The starting design was a 75-residue helical minibinder, modelled against a DUF3783 domain-containing protein from Propionispira. All structures and outcomes described here came from computational prediction, not from laboratory measurement.

Target sequence, possibly a single domain of the protein: MKKQEEVILLYHFLDQTKLQQIKDICKQLKIQTKDIGDEMLGQKVGHLVGRKGFAAIKTEIGEFVFPHEVIVFSNSDRKRLDQVLTAFKEAKIEPIKFKAIVTPFNMFWSLQRLCETMQKEHGAMLKQEPELE

Starting binder sequence: SEEIIRKARELLSKLIDPKLRSLMRELIRKFKRGELTEEILEEIAEKIYMIMKDEDQKEEFAEIVSEIEEYIRSQ

Structure prediction before any mutation:
Amino acid sequence: MKKQEEVILLYHFLDQTKLQQIKDICKQLKIQTKDIGDEMLGQKVGHLVGRKGFAAIKTEIGEFVFPHEVIVFSNSDRKRLDQVLTAFKEAKIEPIKFKAIVTPFNMFWSLQRLCETMQKEHGAMLKQEPELE
Amino acid sequence: SEEIIRKARELLSKLIDPKLRSLMRELIRKFKRGELTEEILEEIAEKIYMIMKDEDQKEEFAEIVSEIEEYIRSQ
């Protein structure tokens, strides 16, 4: 009865064809997607994915820009994550470099902080996120 | 800020787990002393949220954290 719905956040997808392919696949898999603009970078990840209690916070639109495609998965178990990533691969969608899963740790982070953390870890820790490839 | 403290103390009064109570007291104390940065708030909040099991309390706690964040950013 308290089942949380799967949500995928999509940030900074400039290739409209790629973006639409991703959305179509998610729709076929019955996973909600949300397009996130730069003005939302200061919001908590928990708010962006619709977690109860995480209200929107008044933010200033800063100068931070993260010029990379980002995909964030919420409430998808490993099997569902594998289904999504396999579907992307089978559709020959170019791999998305920055992938994250919502956790109790990062739910309270701003999306900006999540992006900065992924960028910091990218060159050293790609092997520690193998299930998202 | 007195409203936020009242809400946080009300939630604290409902918590039984000693670890949760200790973390909530630490959060309230740091807030009152102006010692919370966004990073410190996030660190304490994730520890509390991981331990907390009651979904209604988790929602109430998330609301309090959101209010604290708003307060910090307005300073």
């Amino acid at each position: 009865m308290k089942k949380q719905e799967e949500v995928i956040l999509l940030y900074h997808f400039l290739d409209q064809t790629k973006l639409q392919q991703i959305k179509d696949i998610c729709k076929q898999l019955k996973i909600q997607t949300k397009d996130i603009g730069d003005e939302m970078l200061g919001q908590k990840v928990g708010h962006l994915v619709g977690r109860k209690g995480f209200a929107a916070i008044k933010t200033e639109i800063g100068e931070f820009v993260f010029p990379h495609e980002v995909i964030v998965f919420s409430n998808s178990d490993r099997k569902r994550l594998d289904q999504v990533l396999t579907a992307f691969k089978e559709a020959k969608i170019e791999p998305i470099k920055f992938k994250a899963i919502v956790t109790p740790f990062n739910m309270f982070w701003s999306l900006q902080r999540l992006c900065e953390t992924m960028q910091k870890e990218h060159g050293a820790m790609l092997k520690q996120e193998p299930e998202l490839e | 800020s007195e409203e936020i403290i009242r809400k946080a103390r009300e939630l604290l009064s409902k918590l039984i787990d000693p670890k949760l109570r200790s973390l909530m007291r630490e959060l309230i104390r740091k807030f009152k002393r102006g010692e919370l940065t966004e990073e410190i708030l996030e660190e304490i909040a994730e520890k509390i949220y991981m331990i907390m099991k009651d979904e209604d309390q988790k929602e109430e706690f998330a609301e309090i954290v959101s209010e604290i964040e708003e307060y910090i950013r307005s300073q």

The binder met the target with its third and fourth helices. On helix 3, Glu42, Ala45, Glu46, Tyr49 and Met50 covered a largely nonpolar target patch comprising Pro104, Phe105, Met107, Phe108 and Trp109, and Glu42 formed a salt bridge with target Arg113. Helix 4 placed Phe61 and Val65 against target Phe108, ran along the target loop from Arg51 to Lys58, and paired Glu69 with target Lys44. Each variant introduced one mutation into the parent sequence, meaning the best design at that point.

E63R in the binder was predicted to strengthen binding to the target. At this helix 4 position, glutamate and arginine both lay against target Gly53 and shared a main-chain hydrogen bond with it. Elsewhere, binder Glu46 gained a hydrogen bond to target Trp109. The unchanged local contacts did not explain the benefit of reversing the charge. E63R was carried forward.

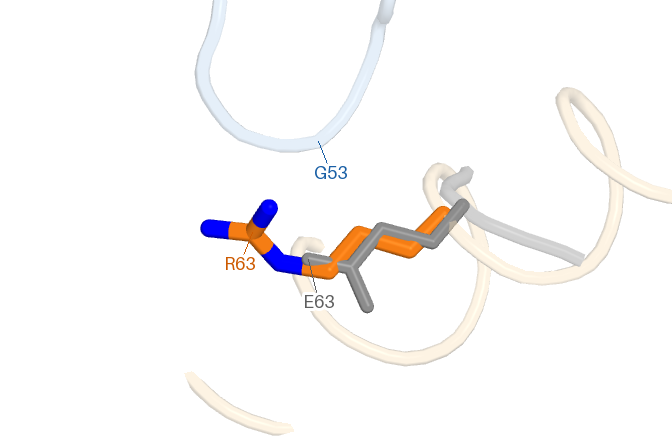
E63R beside target Gly53, with the old side chain in gray, the new one in orange and the target in blue. These views use one predicted model apiece and draw its polar contacts as dashes; the description keeps to bonds found in a majority of the models.

The E46L variant's predicted affinity for the target decreased. Glu46 on helix 3 had contacted target Phe105 and hydrogen-bonded to Trp109, whereas leucine rested on Pro104 and Phe105. The salt bridge from binder Glu42 to target Lys44 also disappeared, as did hydrogen bonds from binder Ser66 and Arg73 to the target loop. The added nonpolar contact apparently did not offset these losses, and the mutation was dropped.

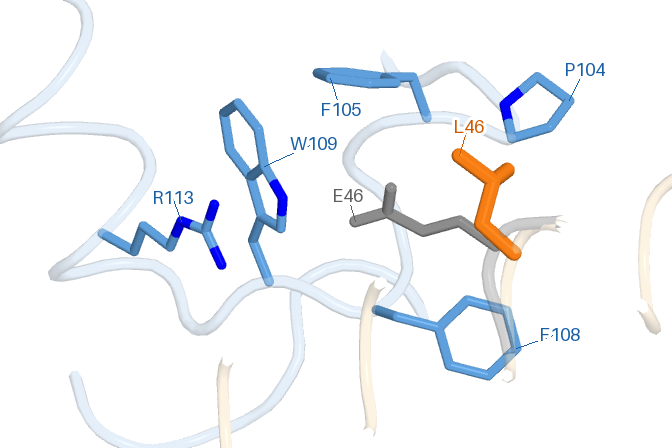
E46L with target Pro104, Phe105, Phe108, Trp109 and Arg113.

The computed effect of V65S on binding, judged against the parent sequence, was a reduction. Serine exchanged the contact between this helix 4 position and target Phe108 for a hydrogen bond to target Lys44. Binder Glu42 and Glu55 lost their respective salt bridges to target Lys44 and Arg51. A small hydroxyl was probably a poor substitute for nonpolar cover beside the ring, and Val65 was retained.

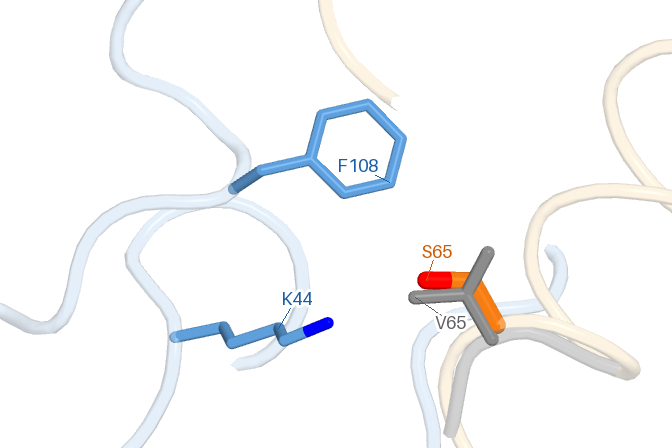
V65S with target Lys44 and Phe108.

Predicted affinity improved with E46I. Isoleucine gave up the hydrogen bond to target Trp109 but touched both Phe105 and Phe108, while binder Glu42 lost its salt bridge to target Lys44. Since leucine had fared worse here, hydrophobicity alone was not the explanation, and reaching Phe108 may have been what mattered. The parent sequence became E46I/E63R.

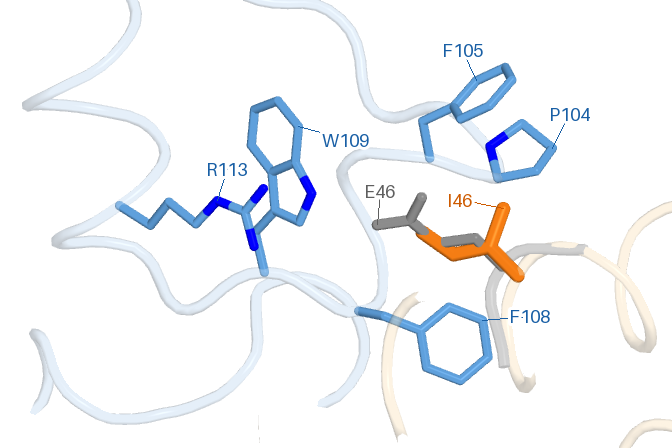
E46I with target Pro104, Phe105, Phe108, Trp109 and Arg113.

The binder with M50F was predicted to bind comparably to the parent sequence. Met50 on helix 3 had leaned on target Phe105, whereas the phenylalanine ring met Pro104 and, near the target's C terminus, Pro130 and Leu132. Binder Tyr49 lost its hydrogen bond to target Arg51. Gains and losses appeared to cancel, and methionine was kept.

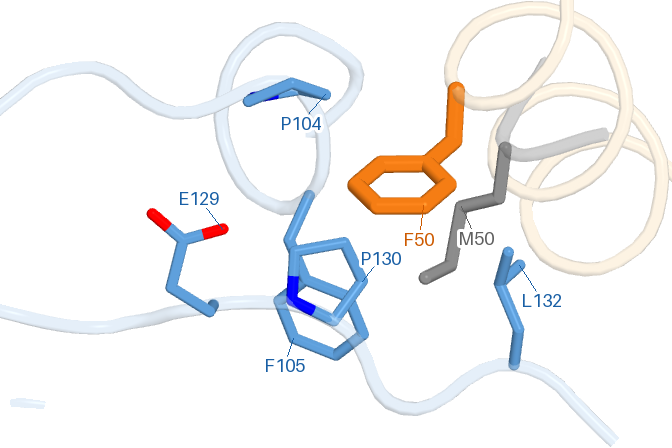
M50F with target Pro104, Phe105, Glu129, Pro130 and Leu132.

A45P in the binder weakened modelled binding to the target. Both residues sat against target Phe108, so the contacts offered no explanation. Proline lacks the amide hydrogen needed for regular helical bonding and may have strained helix 3 where it crossed the aromatic patch. It was not adopted.

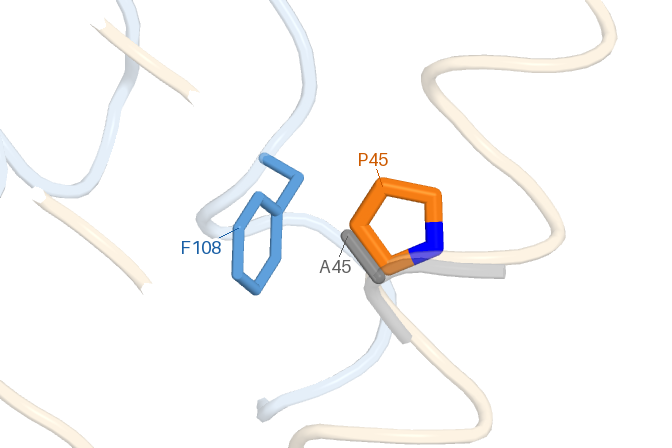
A45P with target Phe108.

The E59P variant's expected affinity for the target was maintained. Proline preserved the contact between this helix 4 position and target Lys52. Hydrogen bonds from binder Tyr49 to target Arg51 and from binder Ser66 to target Gly53 were lost, but binder Lys58 no longer lay near the similarly charged Arg51. Relief of that repulsion may have balanced the losses. The parent sequence was unchanged.

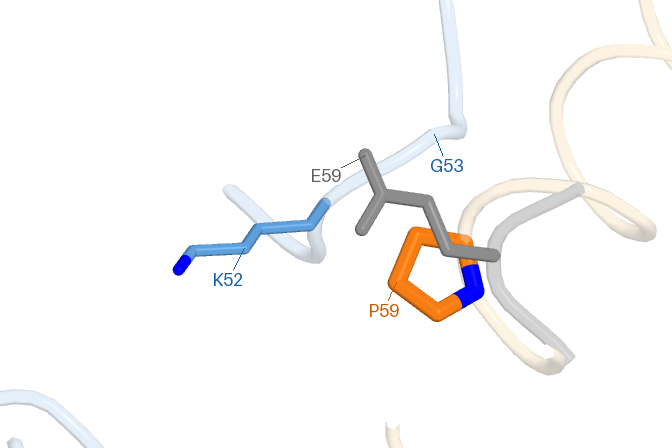
E59P with target Lys52 and Gly53.

Relative to the parent sequence, A45E caused a large reduction in predicted binding. The alanine methyl group had rested directly on target Phe108, whereas the variant could not be placed reliably on the target. A longer, charged side chain probably had neither room nor adequate solvation against the ring. Ala45 stayed.

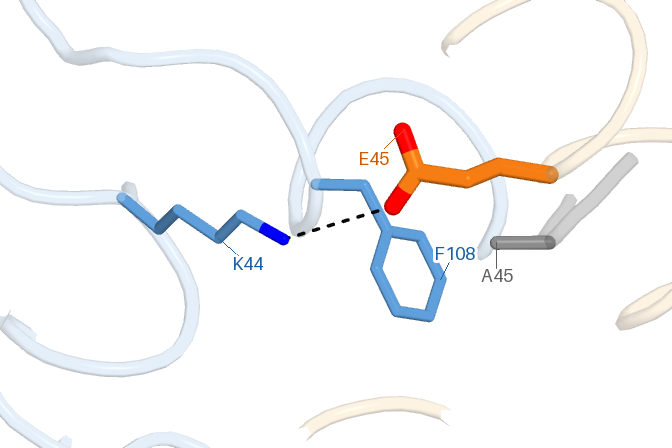
A45E with target Lys44 and Phe108.

Computed affinity was severely compromised by A45V. Valine still touched target Phe108, but binder Ile46 lost that ring, binder Tyr49 left target Phe54, and binder Ser66 lost its hydrogen bond to target Gly53. Even modest nonpolar bulk seemed to hold the neighboring residues off the surface. Together with the proline and glutamate results, this suggested a tight site suited to a small, helix-favoring residue, and alanine was again retained.

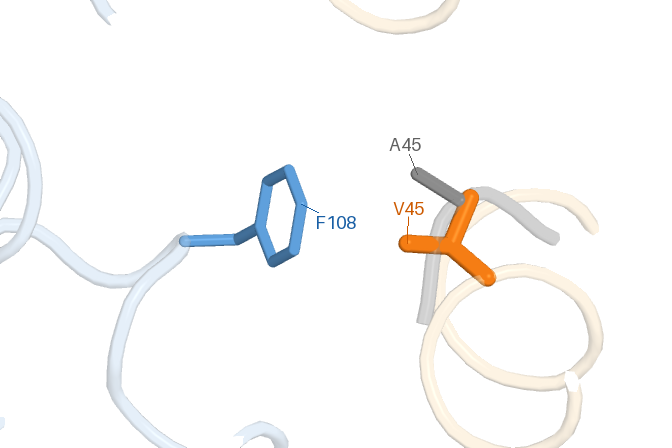
A45V with target Phe108.

The binder with V65K was a far weaker predicted hit than the parent sequence. Valine had contacted target Phe108, and no dependable binding arrangement emerged with lysine. A positive charge would plausibly be unwelcome beside both that ring and target Lys44. As with serine, the result suggested a need for nonpolar character here, and the mutation was discarded.

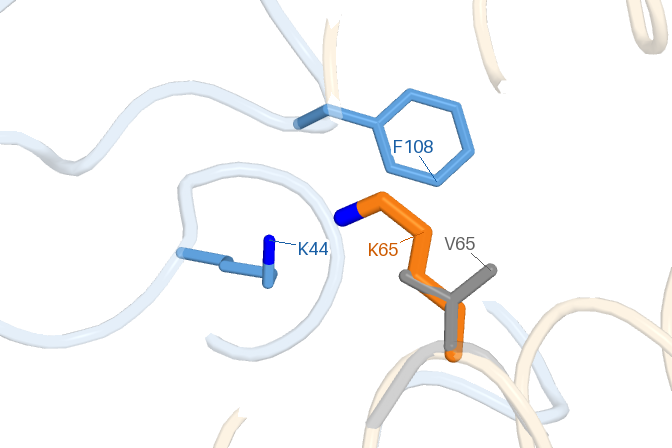
V65K superimposed on the parent sequence's pose, with target Lys44 and Phe108.

E59L in the binder was predicted to weaken binding greatly. Glu59 had lain against target Lys52, but the leucine variant's position on the target was too uncertain to assign contacts. Loss of the negative charge could not alone account for this, because proline had been tolerated. The cause remained unresolved, and Glu59 was kept.

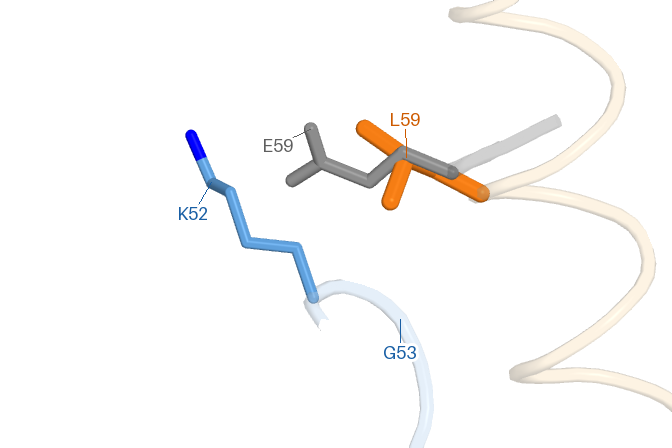
E59L with target Lys52 and Gly53.

The A62L variant's modelled affinity for the target increased. Leucine on helix 4 kept alanine's contacts with target Gly53 and Phe54 and extended to Phe108, linking the loop to the aromatic patch. Binder Lys58 also ceased to sit near target Arg51. These changes apparently outweighed the loss of binder Tyr49's contact with target Phe54 and of binder Arg63's main-chain bond to target Gly53. The parent sequence became E46I/A62L/E63R.

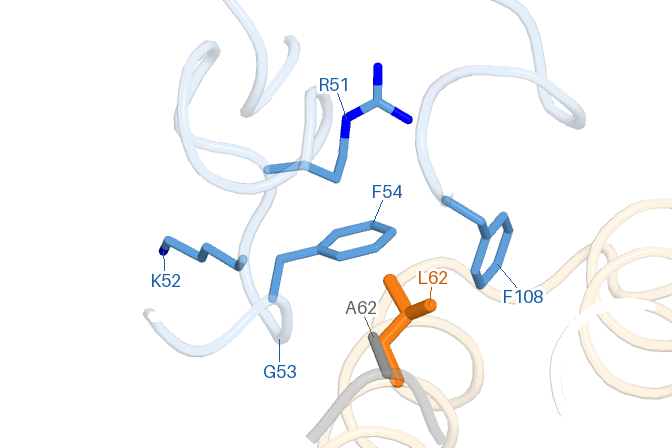
A62L with target Arg51, Lys52, Gly53, Phe54 and Phe108.

The predicted effect of E69Q on binding, compared with this parent sequence, was a large reduction. The salt bridge from helix 4 to target Lys44 became a neutral hydrogen bond, with no other contact changes. Because glutamine nearly matches glutamate in size and shape, the comparison pointed to the negative charge as the important feature. Glu69 was retained.

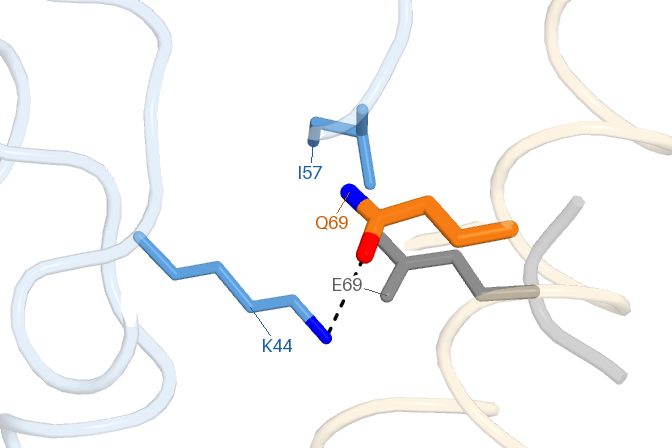
E69Q with target Lys44 and Ile57.

Expected affinity was heavily compromised by I46E. Restoring the original glutamate removed the isoleucine that spanned target Phe105 and Phe108, and left no trustworthy model of the complex. A carboxylate may be costly to bury beside these rings. Earlier designs had nevertheless docked with Glu46, so the size of the penalty probably depended on the surrounding sequence, which now included Leu62. Ile46 remained.

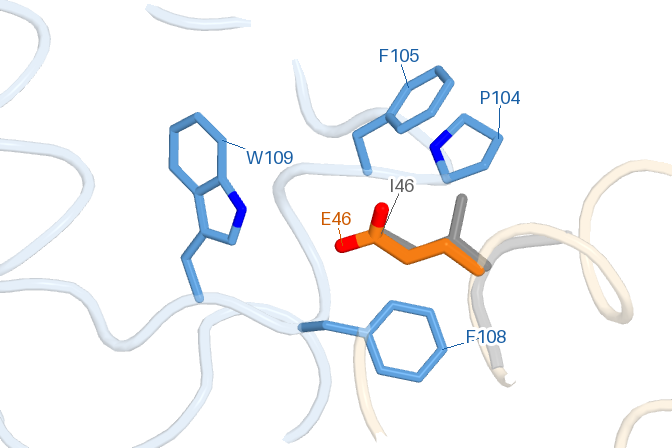
I46E with target Pro104, Phe105, Phe108 and Trp109.

The binder with I46Q was about level with the parent sequence in predicted binding. Glutamine reached both target Phe105 and Phe108 and added a hydrogen bond to the Phe105 backbone. Taken together, the variants at this position suggested a preference for an uncharged side chain able to contact both rings, whether polar or not. With no clear gain, isoleucine was kept.

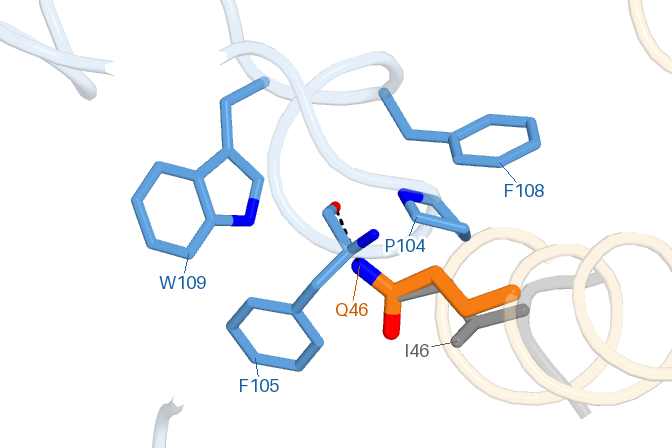
I46Q with target Pro104, Phe105, Phe108 and Trp109.

E42I in the binder sharply weakened computed binding to the target. Glu42 on helix 3 had formed a salt bridge with target Arg113, whereas isoleucine only grazed target Lys44, Phe108, Trp109 and Arg113. A charge pair thus seemed to have been surrendered without useful packing in return, despite the nearby aromatic rings. The mutation was not carried forward.

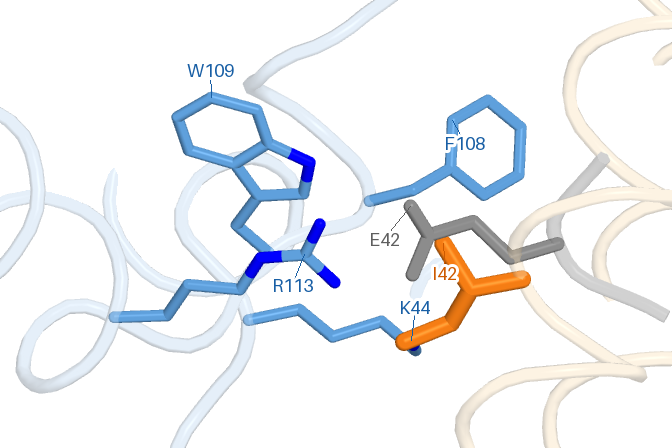
E42I with target Lys44, Phe108, Trp109 and Arg113.

The E70N variant's predicted affinity for the target rose. In the parent sequence, Glu70 on helix 4 made no persistent target contact. Asparagine hydrogen-bonded to the backbone of target Ala56 and Lys58 and lay against Ile57. Its shorter amide side chain can both donate and accept hydrogen bonds, which probably suited the exposed loop backbone. Binder Arg63 also regained its main-chain bond to target Gly53, and binder Ser66 and Glu69 gained contacts with target Ala55 and Ile57, respectively. E70N joined the parent sequence.

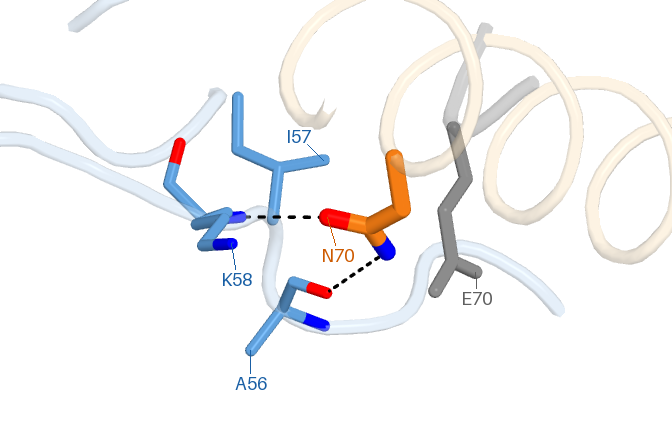
E70N with target Ala56, Ile57 and Lys58.

Judged against the updated parent sequence, S66H produced a large drop in modelled binding. Ser66 on helix 4 had hydrogen-bonded to the backbone of target Gly53 and Ala55, while histidine touched Ala55 and Ile57 without those bonds. Binder Arg63 detached from target Gly53 and binder Glu69 from target Ile57, although binder Tyr49 recovered target Phe54. The bulky ring probably prevented the loop's close approach to the helix. Serine was retained.

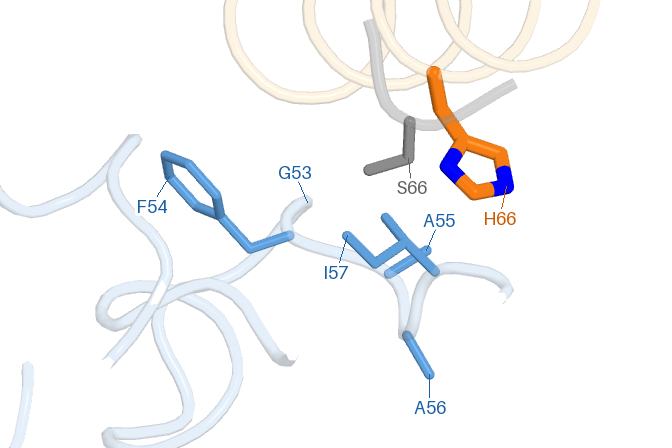
S66H with the target loop from Gly53 to Ile57.

Predicted affinity was essentially unaltered by R63S. Serine kept the main-chain hydrogen bond to target Gly53 but no longer packed against it. Binder Ser66 lost its bond to the same glycine, while binder Leu62 gained a contact with target Met107. Arginine's length and positive charge therefore seemed dispensable, and the earlier benefit of E63R may have come from removing glutamate. Arg63 was kept.

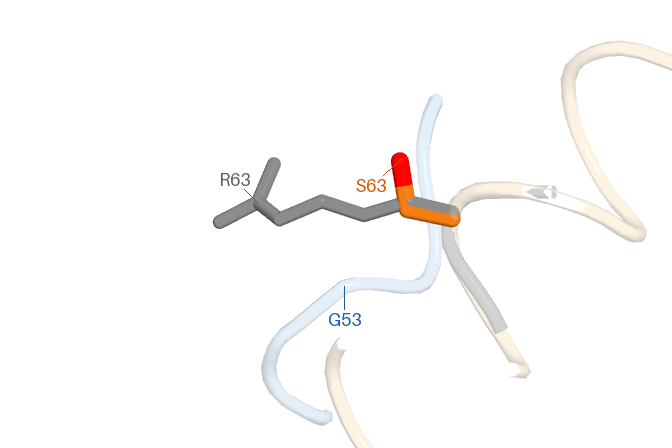
R63S with target Gly53.

The best design overall was E46I/A62L/E63R/E70N. It was predicted to bind far better than the starting design, and its interface was modelled with confidence.

Final binder sequence: SEEIIRKARELLSKLIDPKLRSLMRELIRKFKRGELTEEILEEIAIKIYMIMKDEDQKEEFLRIVSEIENYIRSQ

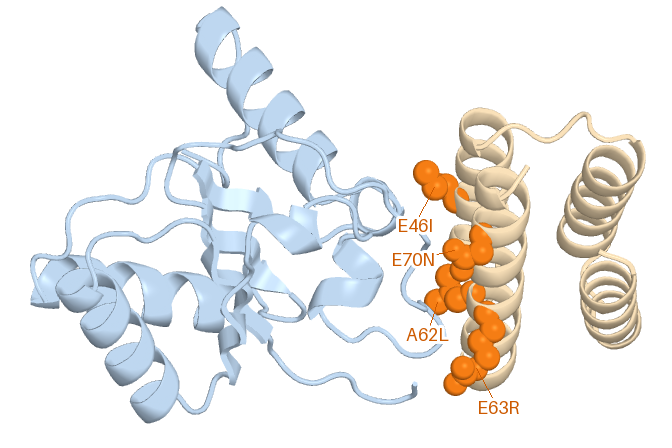
The final complex, with the target in pale blue, the binder in pale orange and the side chains that differ from the start as orange spheres.

Overall, the predictions favored a binder that fitted closely around target Phe108 and its neighbors. This meant alanine at binder position 45, an uncharged residue reaching both target Phe105 and Phe108 at position 46 (isoleucine or glutamine), and leucine at position 62 to span the patch and the loop. Valine was preferred to serine or lysine at position 65, although it was not among the final model's direct contacts. Binder Tyr49 and Met50 completed the cover of the patch, with phenylalanine tolerated at position 50.

Around this core, the predictions favored glutamates at binder positions 42 and 69, opposite target Arg113 and Lys44, and compact polar side chains, Ser66 and Asn70, to bond with the backbone of the target loop. Position 63 bonded through its main chain and accepted arginine or serine. The changes to avoid in the binder, on this computed evidence, were added bulk at 45 or 66, proline at 45, glutamate at 45 or 46, leucine at 46 or 59, polar replacements at 65, and removal of the charge at 42 or 69.